Q: What chemical problem does this site on Lactococcus adenylate cyclase pose?

A: It mixes greasy side chains with charged and polar ones, across helices and loops. A binder has to cover the former without leaving the latter buried and unpartnered.

Q: The target sequence is: MIEKEYKILLSSFQYEKIKQILEFSEFREQNNYYYETELFELVNKGLTTRIRAVRDEYLFQIKNKLKNKVHGVTTKEEFEQSIKEIPKVIEVEKIENILGFKLNIDSKYAYNIGVLNTKRYICYMNDCEIALDKNEYLGKTDFELEIEFCENESQALDIIDSLNLDKTMSPVGKYKRFLLEKMKHQKKVIEKYE

The starting design, an 84-residue minibinder, is: SKMTPEELVAELRRVMKKYYQMKIRGSAGIPPSKEELLEAARELVSIIAEAEKKIGEMSPETLASYRKKQPQAKEIVEEVKRLQ

A model of the two together, with the target as the first chain:
Amino acid sequence: MIEKEYKILLSSFQYEKIKQILEFSEFREQNNYYYETELFELVNKGLTTRIRAVRDEYLFQIKNKLKNKVHGVTTKEEFEQSIKEIPKVIEVEKIENILGFKLNIDSKYAYNIGVLNTKRYICYMNDCEIALDKNEYLGKTDFELEIEFCENESQALDIIDSLNLDKTMSPVGKYKRFLLEKMKHQKKVIEKYE
Amino acid sequence: SKMTPEELVAELRRVMKKYYQMKIRGSAGIPPSKEELLEAARELVSIIAEAEKKIGEMSPETLASYRKKQPQAKEIVEEVKRLQ
């Protein structure tokens, strides 16, 4: 499945304002359990590997980042399947079988490296799905708006303009933000506390 | 020369990981310096050169591990060269 969207990182003020302006029809709390090789090989191949947990359902998901378009739109190929538990490790071969190609990487296993919690409000406008997210991970909180569209990106741009947001700011996705915080946290432990 | 084959493979892995972390930061708008990239590439070249001298001393397990990593490490070196 091909996913097209705008992502815009928000201040807490912008988050609260948008939460008041839009009429959201859905809310869900989700946990993303990220899986990565010890060498960070999956993300460096453009992959996000996770188990998304919502209530009692677990979805094993692989997002493959396709070549970026010039206009700040993220295009990803997404694979998913239901699973019954959150495993400690996932075989790289399983990921390759789902993708349909070899990754040519050293590691055989991807390990659970942590969780990102999201409180997500959802509404639909102009044939776009709008998600307003509050994310919590590794002691950090951030906020973002995702606008998913199918064919007509001008409808998504109209929404962005109506919210006084800047479409030219295409922030780093959730997984890369999680990884940056994880690397920063590891550095603090080594430097400050030996 | 003073490092064992196992230690050389471990060092190769460590420097590869350091480079991949630099790439993650770079994709997030925090690019590594030119010197950081060049230092990582130089370390990889040096480690590979030493490991090649000691291939005959490697256990089958160590050799298998080295042969999986060495192409990835060479690819990193070539990528850094293209960025210069």
């Amino acid at each position: 499945m091909i996913e097209k969207e705008y992502k815009i990182l928000l201040s807490s003020f912008q988050y609260e304002k948008i939460k008041q302006i839009l009429e959201f029809s859905e809310f869900r709390e989700q946990n993303n359990y990220y899986y990565e090789t010890e060498l960070f090989e999956l993300v460096n191949k453009g992959l996000t590997t996770r188990i998304r947990a919502v209530r009692d359902e677990y979805l094993f998901q692989i997002k493959n980042k396709l070549k970026n378009k010039v206009h700040g739109v993220t295009t990803k190929e997404e694979f998913e399947q239901s699973i019954k538990e959150i495993p400690k490790v996932i075989e790289v071969e399983k990921i390759e079988n789902i993708l349909g190609f070899k990754l040519n990487i050293d590691s055989k296993y991807a390990y659970n490296i942590g969780v990102l919690n999201t409180k997500r409000y959802i509404c639909y406008m102009n044939d776009c799905e709008i998600a307003l997210d509050k994310n919590e991970y590794l002691g950090k909180t951030d906020f973002e708006l995702e606008i998913e569209f199918c064919e007509n990106e001008s409808q998504a741009l109209d929404i962005i303009d109506s919210l006084n947001l800047d479409k030219t700011m295409s922030p780093v996705g959730k997984y890369k933000r999680f990884l940056l915080e994880k690397m920063k946290h590891q550095k603090k432990v080594i430097e400050k506390y030996e | 020369s003073k490092m064992t084959p196992e230690e050389l493979v471990a060092e190769l892995r460590r420097v590869m990981k350091k480079y991949y972390q630099m790439k993650i930061r770079g994709s997030a708008g925090i690019p590594p310096s030119k010197e950081e990239l060049l230092e990582a590439a130089r370390e990889l070249v040096s480690i590979i050169a030493e490991a090649e001298k000691k291939i005959g001393e490697m256990s089958p397990e160590t050799l298998a591990s080295y042969r999986k990593k060495q192409p990835q490490a060479k690819e990193i070196v070539e990528e850094v060269k293209r960025l210069q």

What are the answers based on?

A: All structures and binding effects here are computed predictions, not experimental findings. Each design is compared with the template, the best binder up to that point.

Q: What happens to binding with R25→E?

A: It probably improves. In the binder's first helix, R25 rests against target L180, whereas E25 only grazes L180 and M183. The contacts don't explain the gain, though glutamate may suit the nearby target lysines better. This becomes the template.

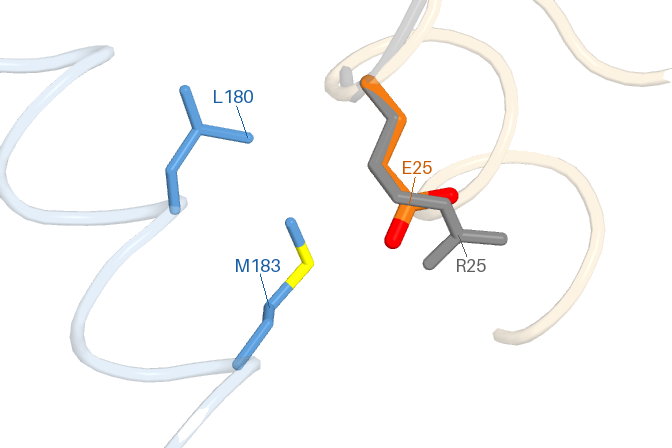
R25→E near target L180 and M183, with the old side chain gray, the new one orange and target residues blue. The close-ups each come from a single predicted structure, whose polar contacts are dashed; the description keeps to bonds found in a majority of the models.

Q: Does the binder bind better with A28→Y?

A: No, it is predicted to bind worse. Alanine sits against target V172 and L180. Tyrosine keeps both and reaches target R177, while binder E25 settles against M183. Despite the added contact, the ring may be too bulky here.

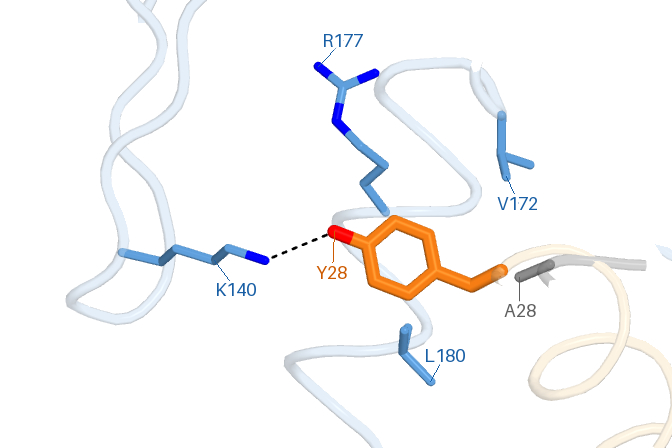
A28→Y with target V172, R177 and L180.

Q: Does binding get worse or better with A28→Y + A64→S + K68→E?

A: Much worse, most likely, and no reliable bound arrangement emerges. In the third helix, A64 has no steady target contact, but K68 lies against target D106, where glutamate could be repelled. That may compound the tyrosine's cost.

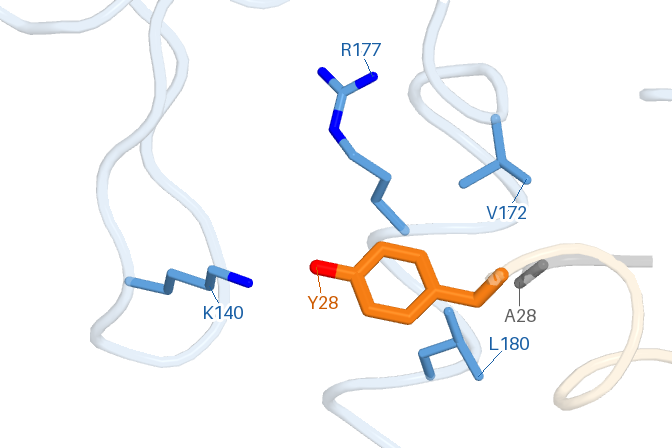
A28→Y beside target V172, R177 and L180.

Q: How would affinity compare if only Y66→L differed from the template?

A: Predicted affinity is higher. Neither residue at this third-helix position touches the target steadily, so the contacts offer no explanation. Leucine may help the binder's own fold. It joins E25 in the template.

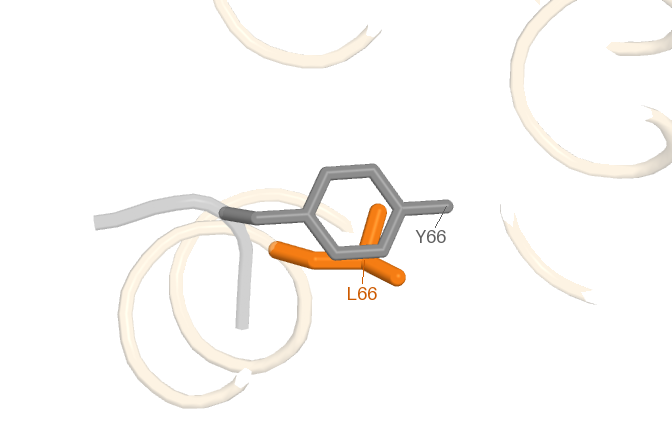
Y66→L, with no target residue close enough to draw.

Q: Would K23→L + Q72→L + E75→D change binding?

A: Yes, it is expected to be far weaker, with no dependable placement on the target. In the template, K23 brushes target N44, Q72 hydrogen-bonds to target E41 and the D106 backbone, and E75 forms a salt bridge with target K45. Leucine cannot make those hydrogen bonds and aspartate has less reach, but the effects cannot be separated.

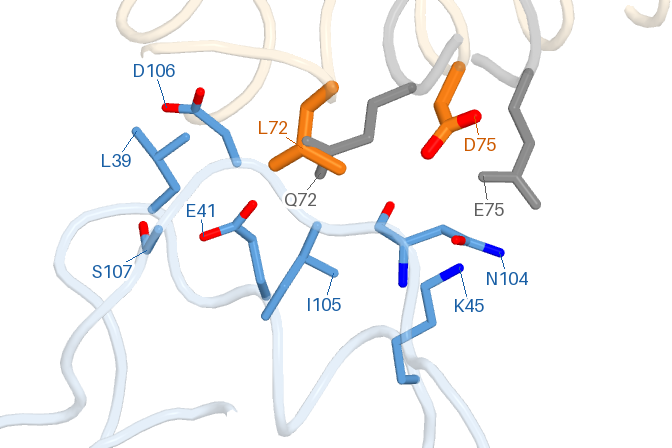
Q72→L and E75→D laid onto the template's pose, near target E41, K45 and D106.

Q: What does K17→Q do to binding?

A: It probably deteriorates. This first-helix lysine lies along target E38, L39 and F40. Glutamine still touches the last two and hydrogen-bonds to the E38 backbone, so the cost may come from losing positive charge near that glutamate.

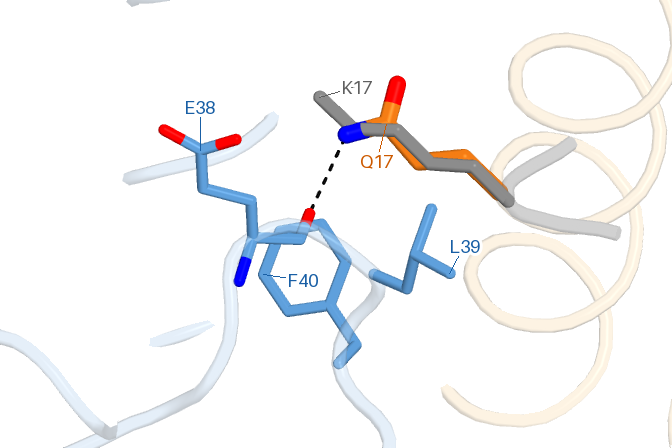
K17→Q with target E38, L39 and F40.

Q: Is binding better with M16→G + Y20→M + A28→N?

A: No, it is predicted to be far worse, and the binder's position becomes uncertain. Template M16 skims target L39, and Y20 covers target L39, E41 and N44. Glycine may loosen the first helix, and asparagine puts a polar group by the target's greasy V172 and L180. No one substitution can be singled out.

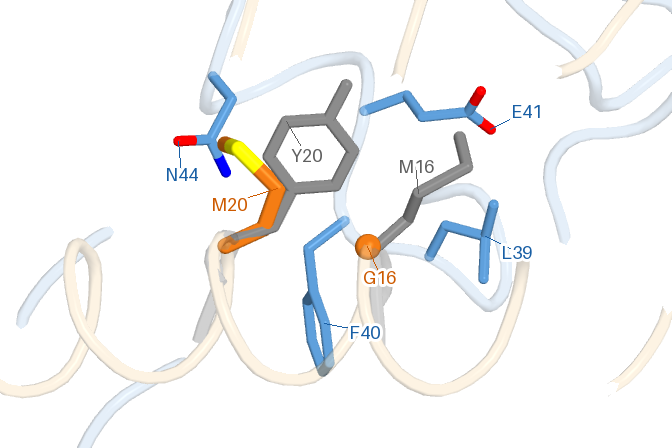
Y20→M and M16→G laid onto the template's pose, near target L39, E41 and N44.

Q: Worse or better with A28→L + K68→N + K69→R?

A: Much worse, most likely. L28 adds contact with target K176, and R69 keeps the salt bridge to target D106, but N68 loses lysine's hydrogen bond to the D106 backbone. Binder Y20 and S27 also lose hydrogen bonds to N44 and K176, suggesting that the first helix shifts.

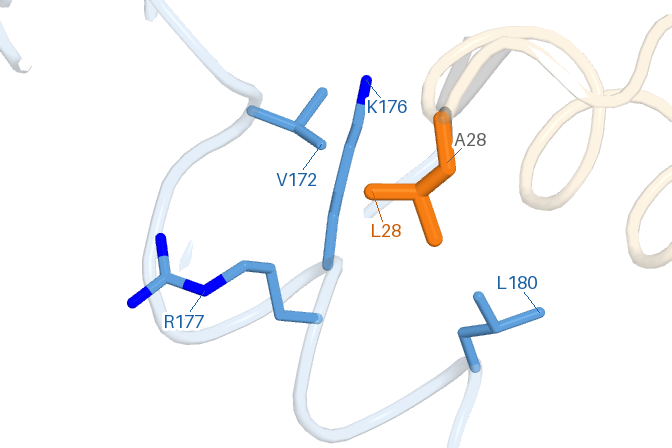
A28→L among target V172, K176 and L180.

Q: How would affinity compare with Y20→E + Q21→E + Q72→A?

A: Computed affinity is far lower. E20 adds a hydrogen bond to target N44 but gives up contact with E41. E21, like glutamine, touches target F40 and M183, while A72 loses all of glutamine's contacts. That gap, or extra negative charge near an acidic loop, could be responsible.

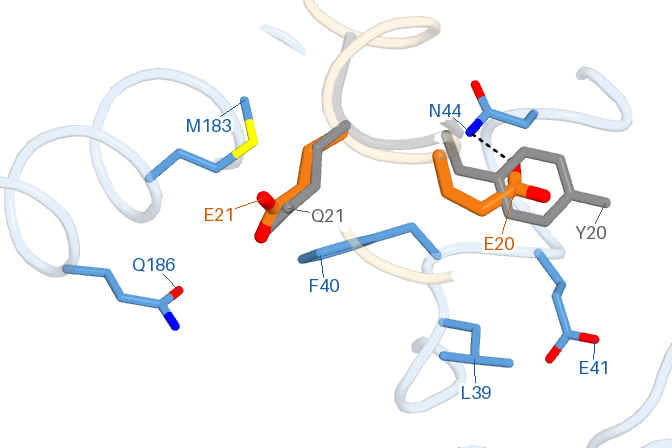
Y20→E and Q21→E near target L39, F40, N44 and M183.

Q: Would R13→M + Q21→F + E75→S make a difference?

A: Yes, modelled binding is far weaker. Binder positions 13 and 75 lose their salt bridges to target E38 and K45. F21 touches target M183 and K187 but leaves F40, and binder K17 and Y20 lose contacts too. Lost charge pairs and a poorly seated ring are both plausible causes.

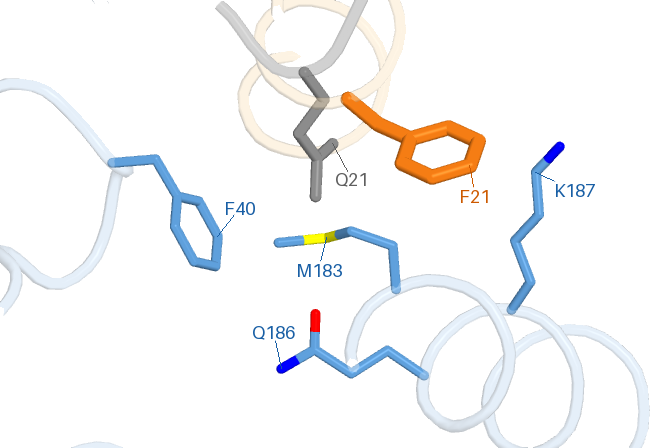
Q21→F with target F40, M183 and K187.

Q: What happens with K68→E alone?

A: Binding probably deteriorates. Lysine hydrogen-bonds to the backbone of target D106. Glutamate instead puts like charge beside that aspartate, and a new salt bridge to target K108 apparently fails to compensate.

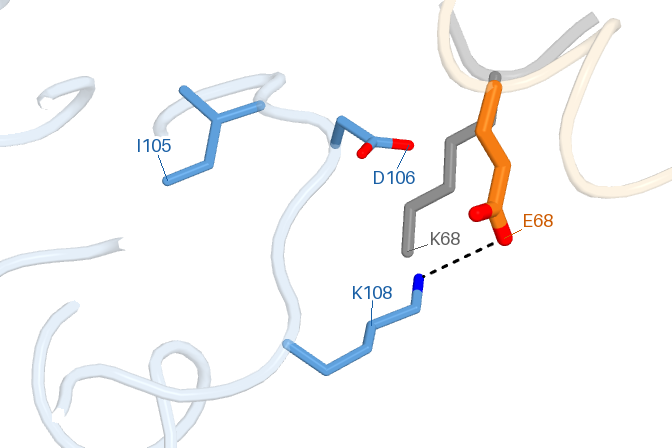
K68→E near target D106 and K108.

Q: Does it bind better with Q21→Y + K68→N + Q72→R?

A: No, the prediction is much worse. Y21 extends its contacts to target Q186, but N68 and R72 lose their predecessors' hydrogen bonds and hardly reach target D106. Binder R13 and K17 also come off target L39, so both helices seem less well seated.

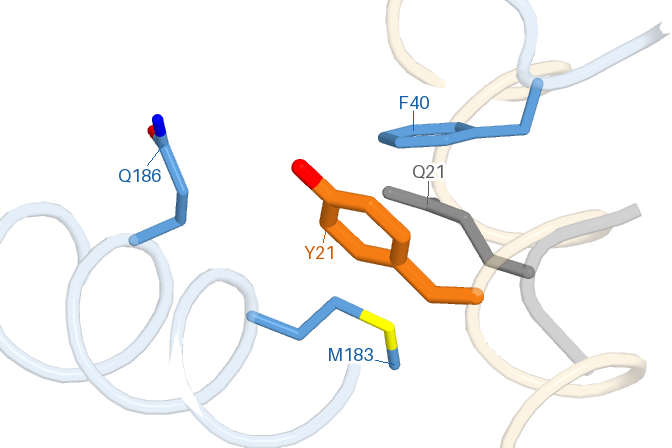
Q21→Y with target F40, M183 and Q186.

Q: Is binding worse or better with K69→R alone?

A: Most likely neither. Both side chains lie against target D106 and form a salt bridge with it, so either positive group seems to serve. The template keeps lysine.

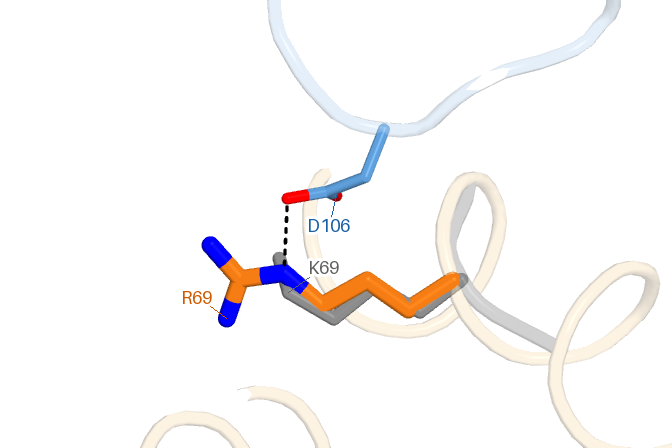
K69→R beside target D106.

Q: How would affinity compare with K17→R + Y20→G + Q72→F?

A: Predicted affinity is higher. R17 stays positive, hydrogen-bonds to the backbone of target E38 and touches F40. G20 gives up tyrosine's packing but keeps the backbone hydrogen bond to target N44, which binder K23 now rests against. F72 trades glutamine's hydrogen bonds for a ring spread over target N104, I105 and D106. That packing may outweigh the losses, though no substitution is tested alone. All three enter the template.

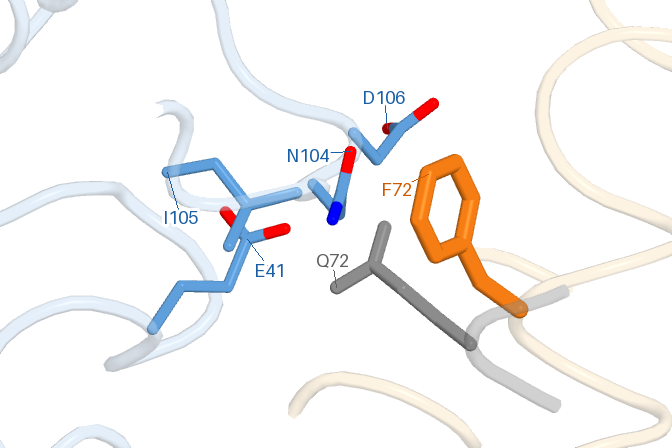
Q72→F with target E41, N104, I105 and D106.

Q: Would R13→I alter binding?

A: Yes, it is expected to weaken. In this template R13 only grazes target E38 and L39, as does isoleucine, so the contacts say little. Arginine may offer longer-range attraction to E38, and it generally suits helices better.

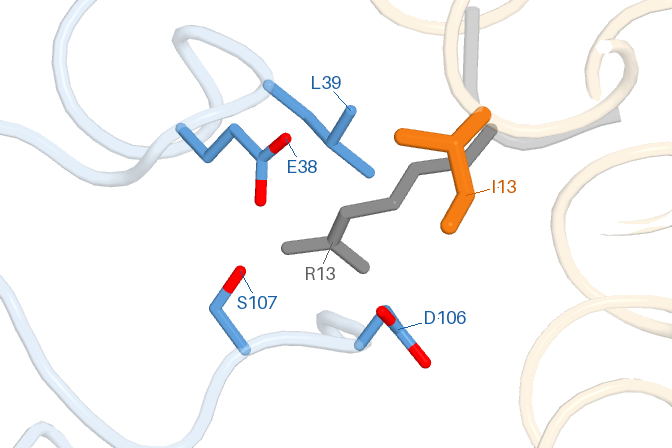
R13→I near target E38 and L39.

Q: What happens with R13→K + R17→Q + E25→I?

A: Binding probably deteriorates sharply. K13 gains a salt bridge to target E38, Q17 keeps the bond to its backbone, and I25 touches target M183 as glutamate does. The contacts don't account for the drop. Removing the charge at 17 may contribute, as with K17→Q.

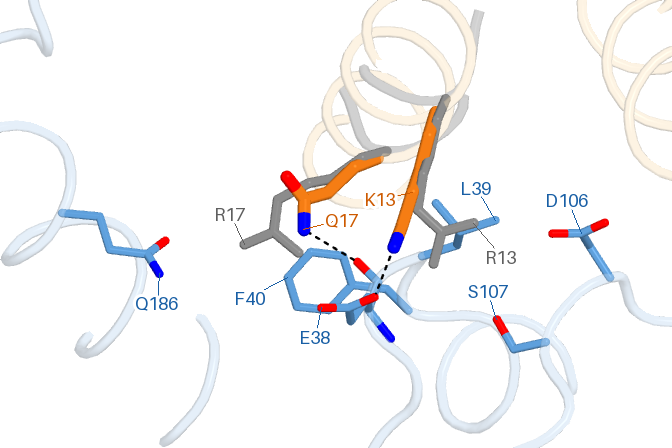
R17→Q and R13→K near target E38, L39 and F40.

Q: Is binding better with R17→D + K23→E + I24→V?

A: No, it is predicted to be far worse, with no trustworthy bound structure. Two positive charges turn negative near the target's acidic loop. Valine also shortens binder I24, which nestles among target F40, V43, L179 and M183. Any of these could matter.

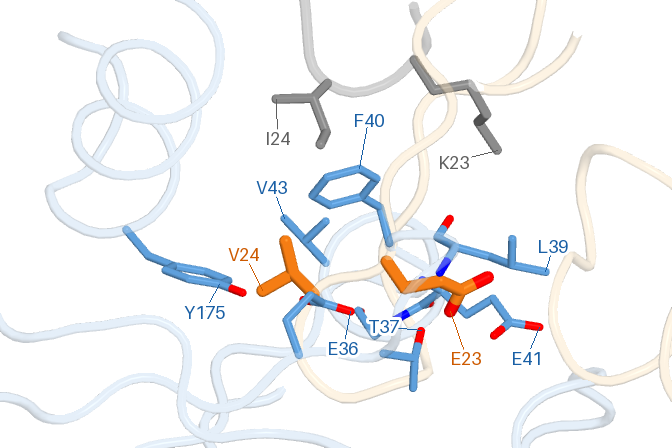
I24→V and K23→E laid onto the template's pose, near target F40, E41 and V43.

Q: Worse or better with G20→N?

A: Most likely neither. Asparagine keeps the backbone hydrogen bond to target N44 and adds one to the L39 backbone, while binder M16 loses its contact with L39. These may cancel. Glycine stays.

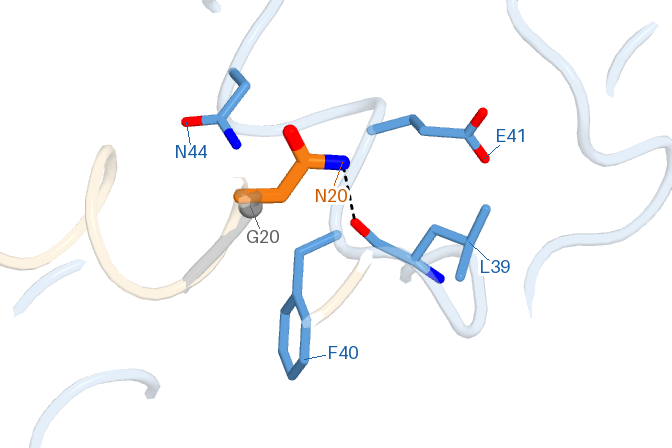
G20→N near target L39 and N44.

Q: Which design is best overall?

A: The one carrying K17→R + Y20→G + R25→E + Y66→L + Q72→F. It is predicted to bind far better than the start, with a confidently modelled interface.

Its sequence is: SKMTPEELVAELRRVMRKYGQMKIEGSAGIPPSKEELLEAARELVSIIAEAEKKIGEMSPETLASLRKKQPFAKEIVEEVKRLQ

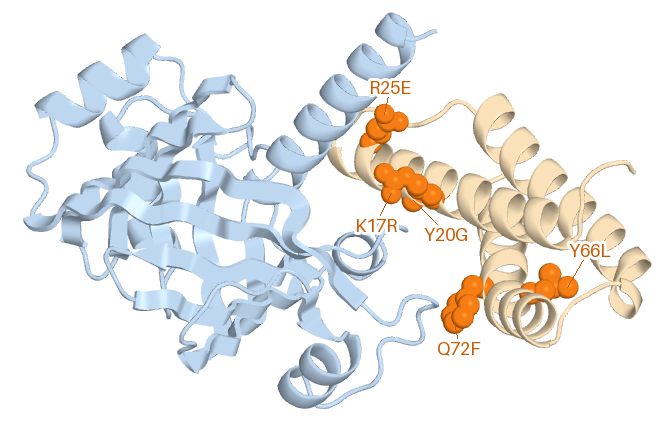
The final complex, target pale blue and binder pale orange, with side chains that differ from the start as orange spheres.

Q: What does this target want from a binder?

A: The predictions favor a first helix covering the greasy patch, with I24 among target F40, V43, L179 and M183, Q21 and M16 alongside, and a small residue at 28 against V172 and L180. They favor positive side chains at 13 and 17 near target E38, and glutamate over arginine at 25. Binder S27 hydrogen-bonds to target K176, while K23 and the backbone at 20 engage N44, with glycine or asparagine serving equally at 20.

On the third helix, they favor K68 and either lysine or arginine at 69 facing target D106, with leucine at 66 away from the interface. Phenylalanine at 72 covers target N104 to D106, though its support comes only in combination with R17 and G20. They disfavor a bulky ring at 28, negative charge at 68, and giving up the positive charges near E38, even when a new contact appears in exchange.